# Mutations at the interface between a minibinder and a DUF192 protein

The target was a DUF192 domain-containing protein from Candidatus Altarchaeales.

Target sequence: MMKIVNKTRRFTIAEDAEFAKTFFQRFRGLMLSKPRNLVIVATKETIKHTTIHTCFMRFPLNVLWLNSDLEVVCGAKKTGNWRIFKPDKPAKYVVEIGVGNIKNTKVGDRIEFVE

Starting binder sequence: GADPIGDFKSPEEAIAVLKFVKQRLEEVREEKEKGENVEEQAYGVLRLLDVLEKFLKEDGLKNEEVKELIEEIRSIAREMLQ

Predicted structure:
Amino acid sequence: MMKIVNKTRRFTIAEDAEFAKTFFQRFRGLMLSKPRNLVIVATKETIKHTTIHTCFMRFPLNVLWLNSDLEVVCGAKKTGNWRIFKPDKPAKYVVEIGVGNIKNTKVGDRIEFVE
Amino acid sequence: GADPIGDFKSPEEAIAVLKFVKQRLEEVREEKEKGENVEEQAYGVLRLLDVLEKFLKEDGLKNEEVKELIEEIRSIAREMLQ
Repeated sequence: MMKIVNKTRRFTIAEDAEFAKTFFQRFRGLMLSKPRNLVIVATKETIKHTTIHTCFMRFPLNVLWLNSDLEVVCGAKKTGNWRIFKPDKPAKYVVEIGVGNIKNTKVGDRIEFVE
Repeated sequence: GADPIGDFKSPEEAIAVLKFVKQRLEEVREEKEKGENVEEQAYGVLRLLDVLEKFLKEDGLKNEEVKELIEEIRSIAREMLQ
């Protein structure tokens, strides 16, 4: 479990989040789950491998895409279900927030994962 | 579920994912049989399959077994739209 912090704006986005470690955890994500927070780590910094779906979701998500330097490259608030979302630029991390608040997080903000 | 699509290492991973999707879609079909409107879910799965198929092809992981499973799931989703 880890905390997700917006270092640039000095606030906590989420108190508890998990890394999706296995391939299947990454695909399944938060499908059919109660509201939770997840960080997905792609094998490569790309648009393709950080493209996500919201099929079978039970709650809306706030999403941040981060590059390898943990800087925000793209975001989506209150994503609708049964859709496909992709970042505008290559990303390494997808931060999915079901319990928390991204507040005024902007492109270029630096994010920290605190274990 | 907002999960990276197309980060597969093998056809076996693709088959496992597709079987998972099929099982979930069969549960949605049961909701249709109870009278629920499931059009959004059916279209959502069809969109997901289009992206999965594209990514698998680009990665050289689409084989005959994967293709057959994708078409089976499409058939289920399309039936739900009738």

All structures and effects on binding reported here were computed, not measured.

## The binder's helices and N-terminal loop

With F20V+V51I installed, the first candidate was predicted to be a far inferior binder to the starting design. Binder F20, in helix 1, had rested against target F24 and M31, and V51, in helix 2, against target I84. No reliable pose emerged, so the loss of aromatic packing was only a possible cause.

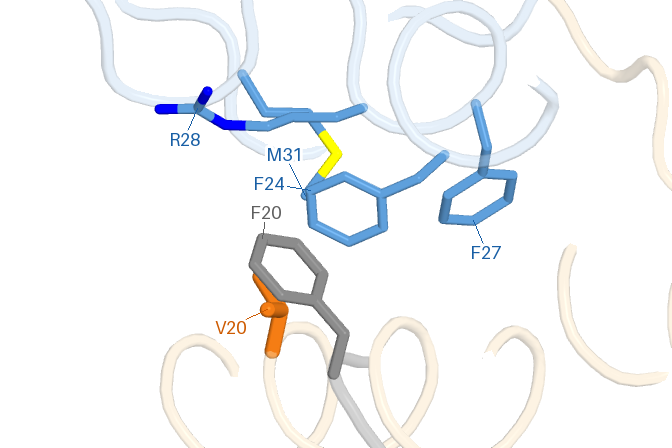
F20V near target F24, F27 and M31, with the old side chain gray, the new one orange and target residues blue. Here and below, any dashes link polar atoms that lie close in one sampled model; only those that persist from model to model count as bonds in the text.

The I5K+L48D variant was predicted to associate far less readily than the running best, still the starting design. Binder loop residue I5 and helix 2 residue L48 had both contacted target H53 and I84. The new pose was uncertain, but burying charges in place of these hydrophobic side chains was probably costly.

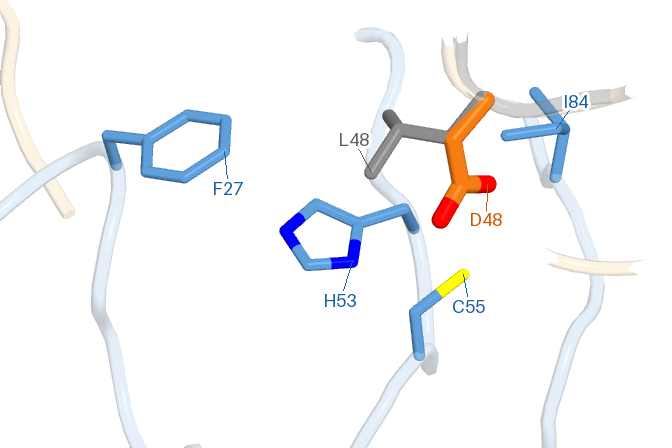
L48D, overlaid on the earlier pose, with target F27, H53, C55 and I84.

Judged against the running best, P4L+E40F greatly diminished predicted binding. Binder P4 had lain against target R26 and I40, and binder E40 against target W82. Proline may have held the loop in shape, although the candidate could not be placed reliably and neither mutation was tested alone.

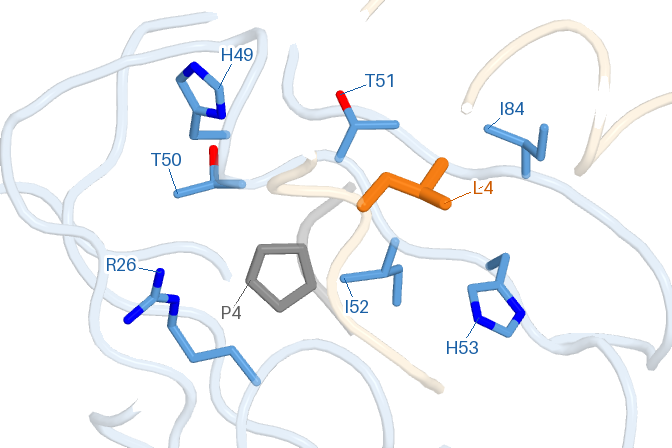
P4L near target R26, T51, I52 and H53.

With E13L+D59Q, the binder was expected to be far inferior. Binder E13, in helix 1, had touched target F23, while D59, in helix 2, had formed a salt bridge with target K48. Neutral glutamine could not preserve that charge pair, but no dependable structure showed what replaced it.

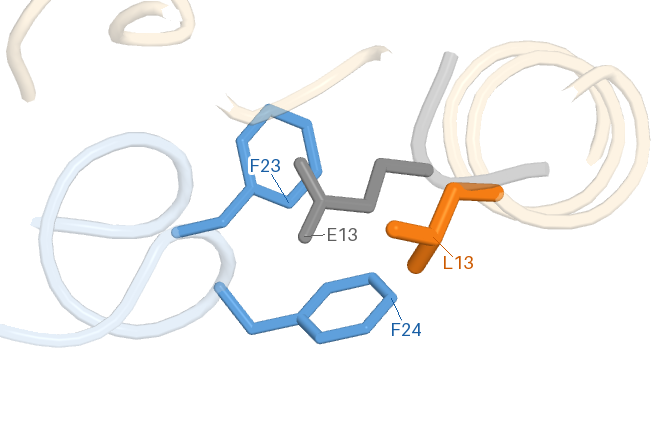
E13L beside target F23 and F24.

The A2H+G6Q candidate was modelled as associating less readily than the running best. Binder position 2 lost its backbone hydrogen bond to target H53, and Q6 only grazed target F23 and H49. Target K48 also exchanged its salt bridges to binder E58 and D59 for one to D7, suggesting that the bulkier loop shifted the interface.

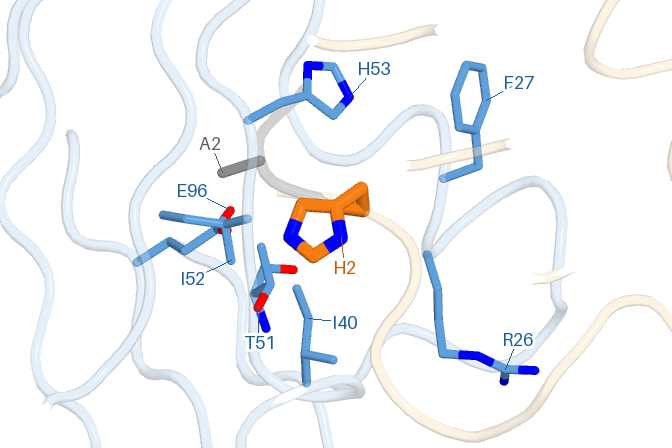
A2H near target I52, H53 and E96, with the old binder overlaid on the new pose.

Relative to the running best, E40K+V51I diminished computed binding. Binder K40 stayed against target W82 and added a hydrogen bond to target N81, while I51 still met target I84. Binder V45, however, lost contact with target F56, which may have outweighed the new bond.

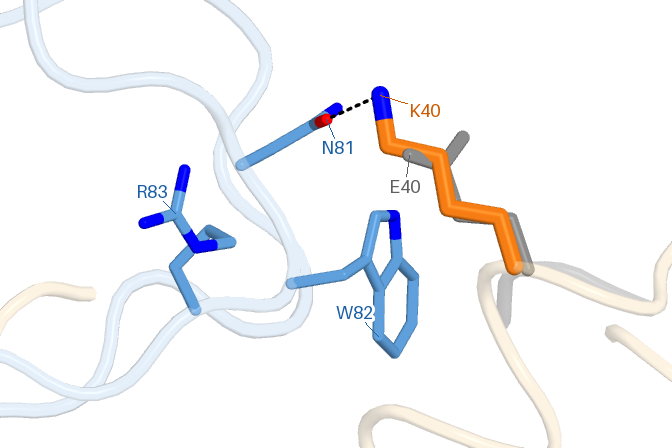
E40K with target N81, W82 and R83.

Installing Q41L+D59K gave a far inferior binder in the prediction, with no trustworthy pose. Binder Q41, in helix 2, had leaned on target W82. Lysine at binder position 59 put a positive charge where an acid had paired with target K48, making repulsion a plausible contributor.

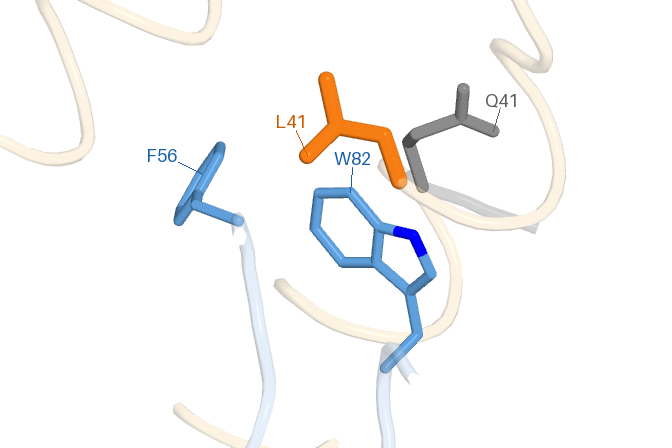
Q41L, overlaid on the earlier pose, with target F56 and W82.

The F20S+Q41I variant was predicted to associate far less readily, and its placement was unresolved. Small, polar serine was unlikely to replace the binder's ring against target F24 and M31. This echoed the F20V candidate, although the mutation facing target W82 could also have contributed.

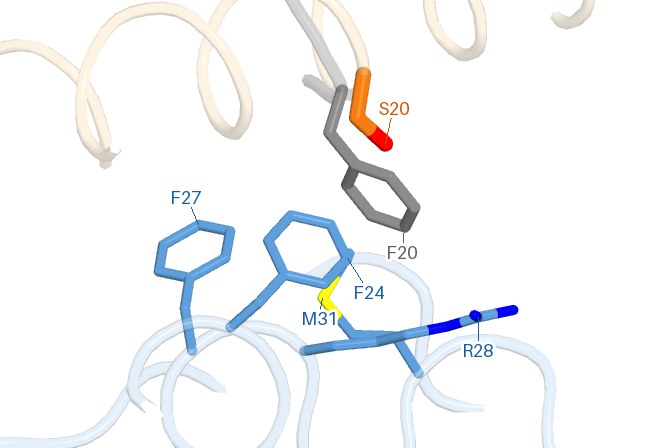
F20S, overlaid on the earlier pose, with target F24, F27 and M31.

## The binder's N-terminus and the surface around target H53

Judged against the running best, D3F+E13Q greatly improved predicted binding. Binder D3 had contacted target R26, whereas F3 lay against target F27 and H53; Q13 kept the contact with target F23. Elsewhere, binder K9 reached target T43, and binder A2 lost its backbone bond to target H53. Aromatic packing was the likeliest source of the gain, though not isolated. Both mutations were carried forward.

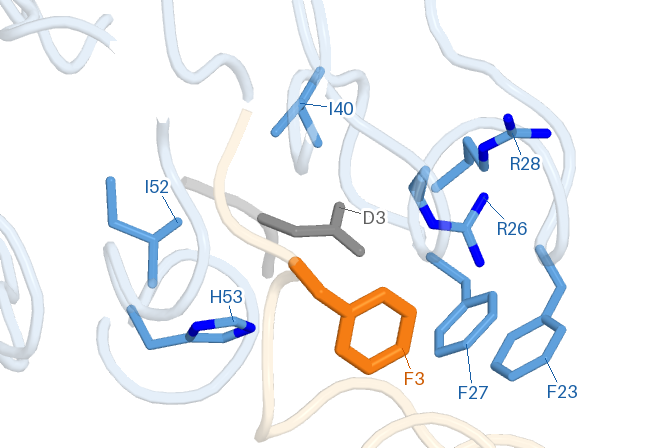
D3F among target F23, R26, F27 and H53.

With F3P+L25I installed, the binder was predicted to be far inferior to this new running best. Binder P3 met target T51 and I52 instead of F27 and H53, and binder position 25 lost its marginal contact with target F56. Neighbouring loop contacts also disappeared, consistent with proline both removing aromatic packing and distorting the backbone.

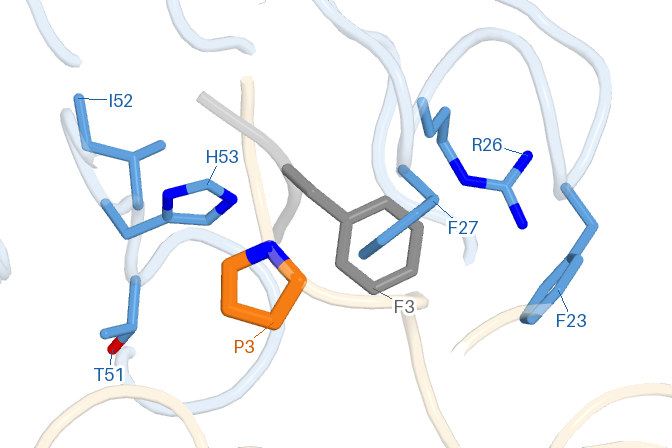
F3P with target F27, T51, I52 and H53.

The G1M+A2G candidate was expected to associate more readily and became the running best. Binder G1 had only brushed the surface, but M1 nestled among target G29, R36, L38, F59, L61 and E96. Binder G2 gave up alanine's packing yet retained the backbone hydrogen bond to target E96. Methionine probably filled a partly hydrophobic pocket, perhaps helped by glycine's flexibility.

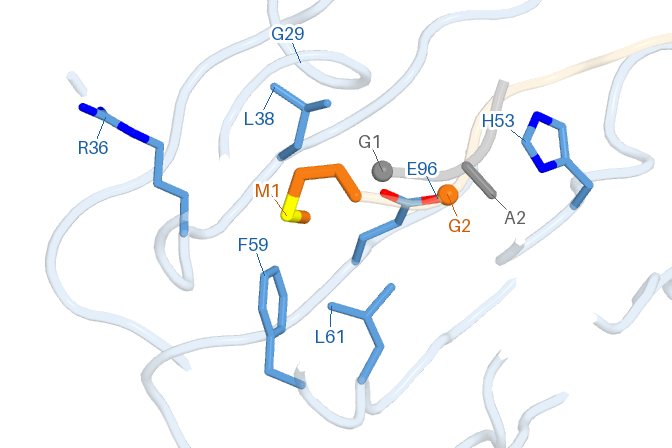
G1M+A2G with target R36, L38, F59, L61 and E96.

Compared with that design, V21T+L48M conferred improved computed binding, and both mutations were retained. Binder T21 still contacted target F56, and M48 still contacted target H53 and C55. Flexible methionine may have fitted more closely, but the unchanged partners did not explain the gain.

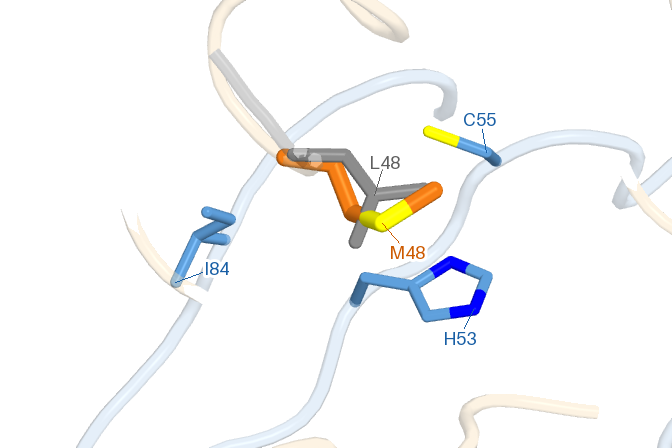
L48M with target H53, C55 and I84.

## The target loops bearing K48 and W82

With G6K+F55Y, the modelled binder was far inferior to the running best. Binder K6 gained a backbone hydrogen bond to target H49, while Y55, in helix 2, kept target K48 but lost T51. Binder D7 also lost its hydrogen bonds to target T43, suggesting that the loop had been displaced.

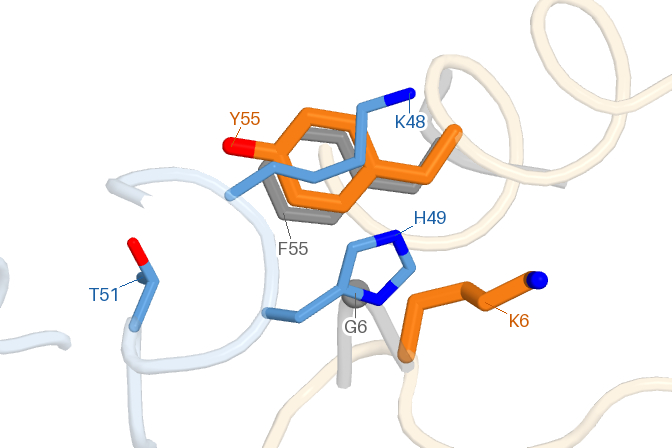
G6K+F55Y near target K48, H49 and T51.

The E33R+V51L variant was predicted to associate about as readily as the running best and was not adopted. Binder position 33, in helix 1, had no stable target contact with either side chain. Binder L51 met target I84 as valine had, so this conservative exchange appeared to be tolerated.

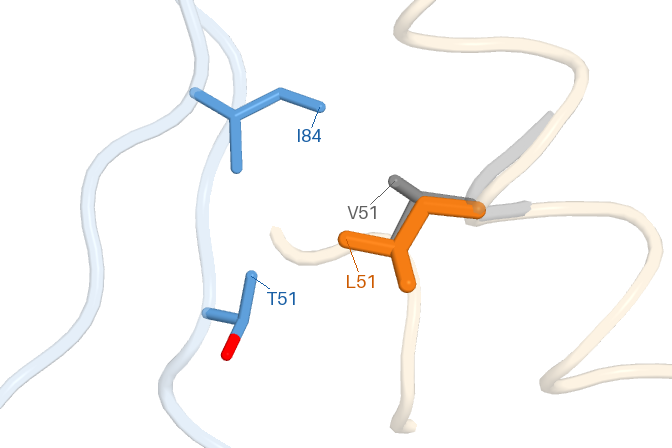
V51L beside target T51 and I84.

Against the running best, G44A+R47K diminished expected binding. Binder A44 made fuller contact with target W82, but K47 rested on target I84 and lost arginine's hydrogen bond to the W82 backbone. The salt bridge from binder D7 to target R26 also broke, and a new one from binder E40 to target R83 apparently did not compensate.

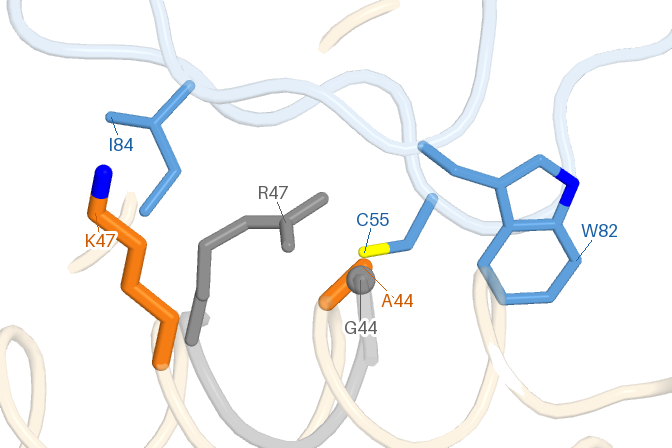
G44A+R47K with target C55, W82 and I84.

Installing V28T+D59E produced an inferior binder in the prediction. Binder position 28 lost a faint contact with target W82, while E59 preserved the salt bridge to target K48, so charge alone seemed insufficient. Binder F3 and A16 both lost contact with target F23, a possible indirect cost.

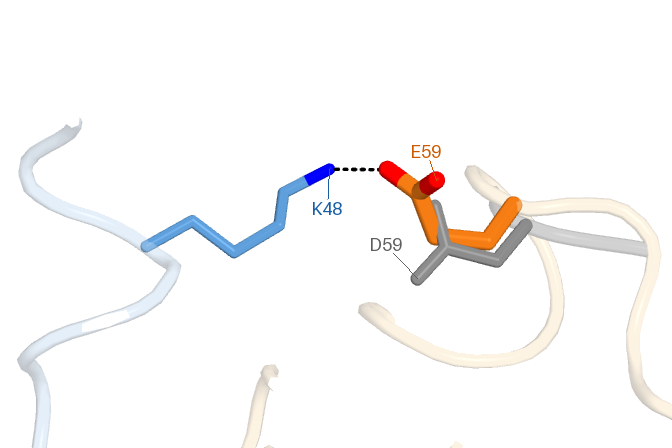
D59E beside target K48.

## The target helix bearing F23 and R26, and the strand at E96

The A16I+Y43R candidate was computed to associate about as readily as the running best, which remained unchanged. Binder I16, in helix 1, reached target F27 as well as F23, while binder position 43 stayed without a lasting contact. The added hydrophobic contact brought no evident benefit.

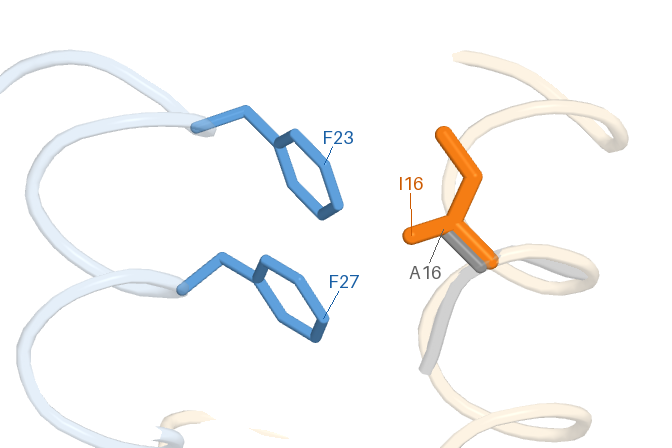
A16I beside target F23 and F27.

Judged against the running best, D7L+E58W diminished predicted binding. Binder L7 formed a backbone hydrogen bond with target R26 but lost aspartate's salt bridge to that residue and its hydrogen bonds to target T43. Binder W58 only skimmed target K48, where glutamate had formed a salt bridge. These polar sites appeared to suit acids better than hydrophobic bulk.

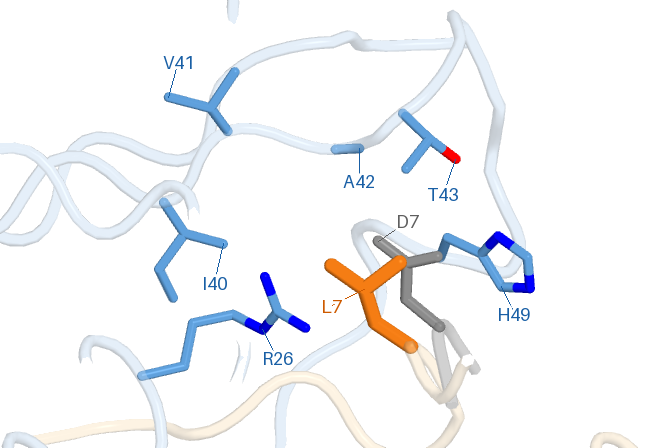
D7L with target R26, T43 and H49.

With G2K+A16I installed, the binder was predicted to be far inferior, and no credible pose was obtained. Binder G2 had bonded through its backbone to target E96, and A16 had touched target F23. Because A16I had been tolerated alongside Y43R, lysine was the likelier cause, perhaps by crowding the loop.

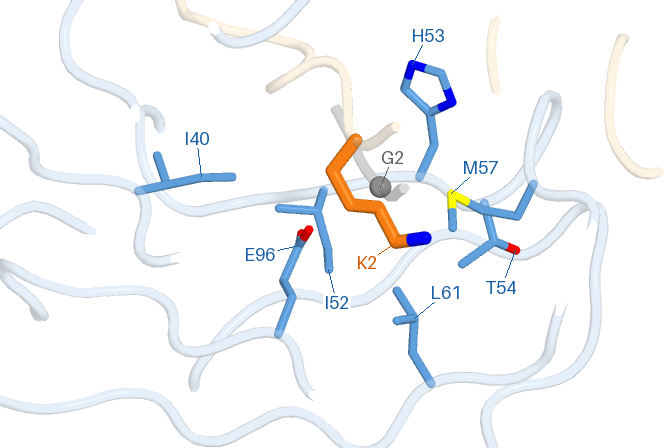
G2K near target I52, H53, T54 and E96.

## The complete interface

The best design overall carried G1M+A2G+D3F+E13Q+V21T+L48M. It had a confidently modelled interface and was predicted to bind far better than the starting design.

Final binder sequence: MGFPIGDFKSPEQAIAVLKFTKQRLEEVREEKEKGENVEEQAYGVLRMLDVLEKFLKEDGLKNEEVKELIEEIRSIAREMLQ

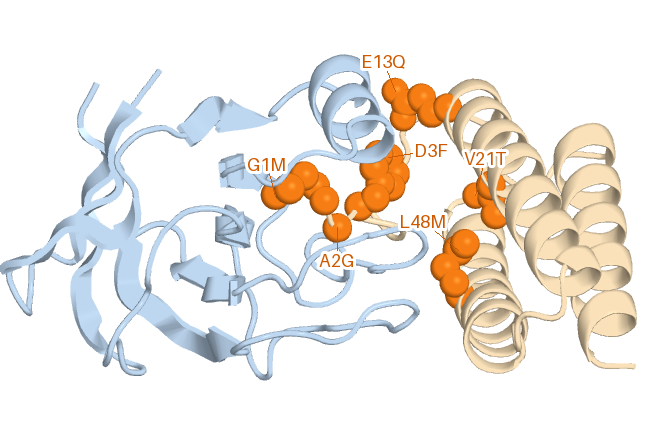
The final complex, with the target pale blue, the binder pale orange and side chains that differ from the start as orange spheres.

Because mutations came in pairs, preferences at single positions remained inferences. In the binder's N-terminal loop, the predictions favored methionine at position 1, against target L38, F59 and L61; a small residue at 2; and phenylalanine at 3, among target F23, F27 and H53. They also favored keeping binder P4, G6, a hydrophobic I5 with its backbone bonded to target T51, and D7 paired with target R26 and T43.

Along the binder's helices, the favored design placed aromatic F20 against target F27, L30 and M31, T21 against target F56, and M48 against target H53 and C55. Valine or leucine at binder position 51 suited target I84, and binder R47 bonded to the backbone of target W82. Binder F55 and the acidic E58 and D59 engaged target K48.

The predictions disfavored candidates that enlarged binder positions 2 or 6, put proline at 3, shrank F20, placed charges at 5 and 48, or replaced the acids facing target R26 and K48. Overall, they favored added hydrophobic packing at the binder's N-terminus with the existing salt bridges left intact.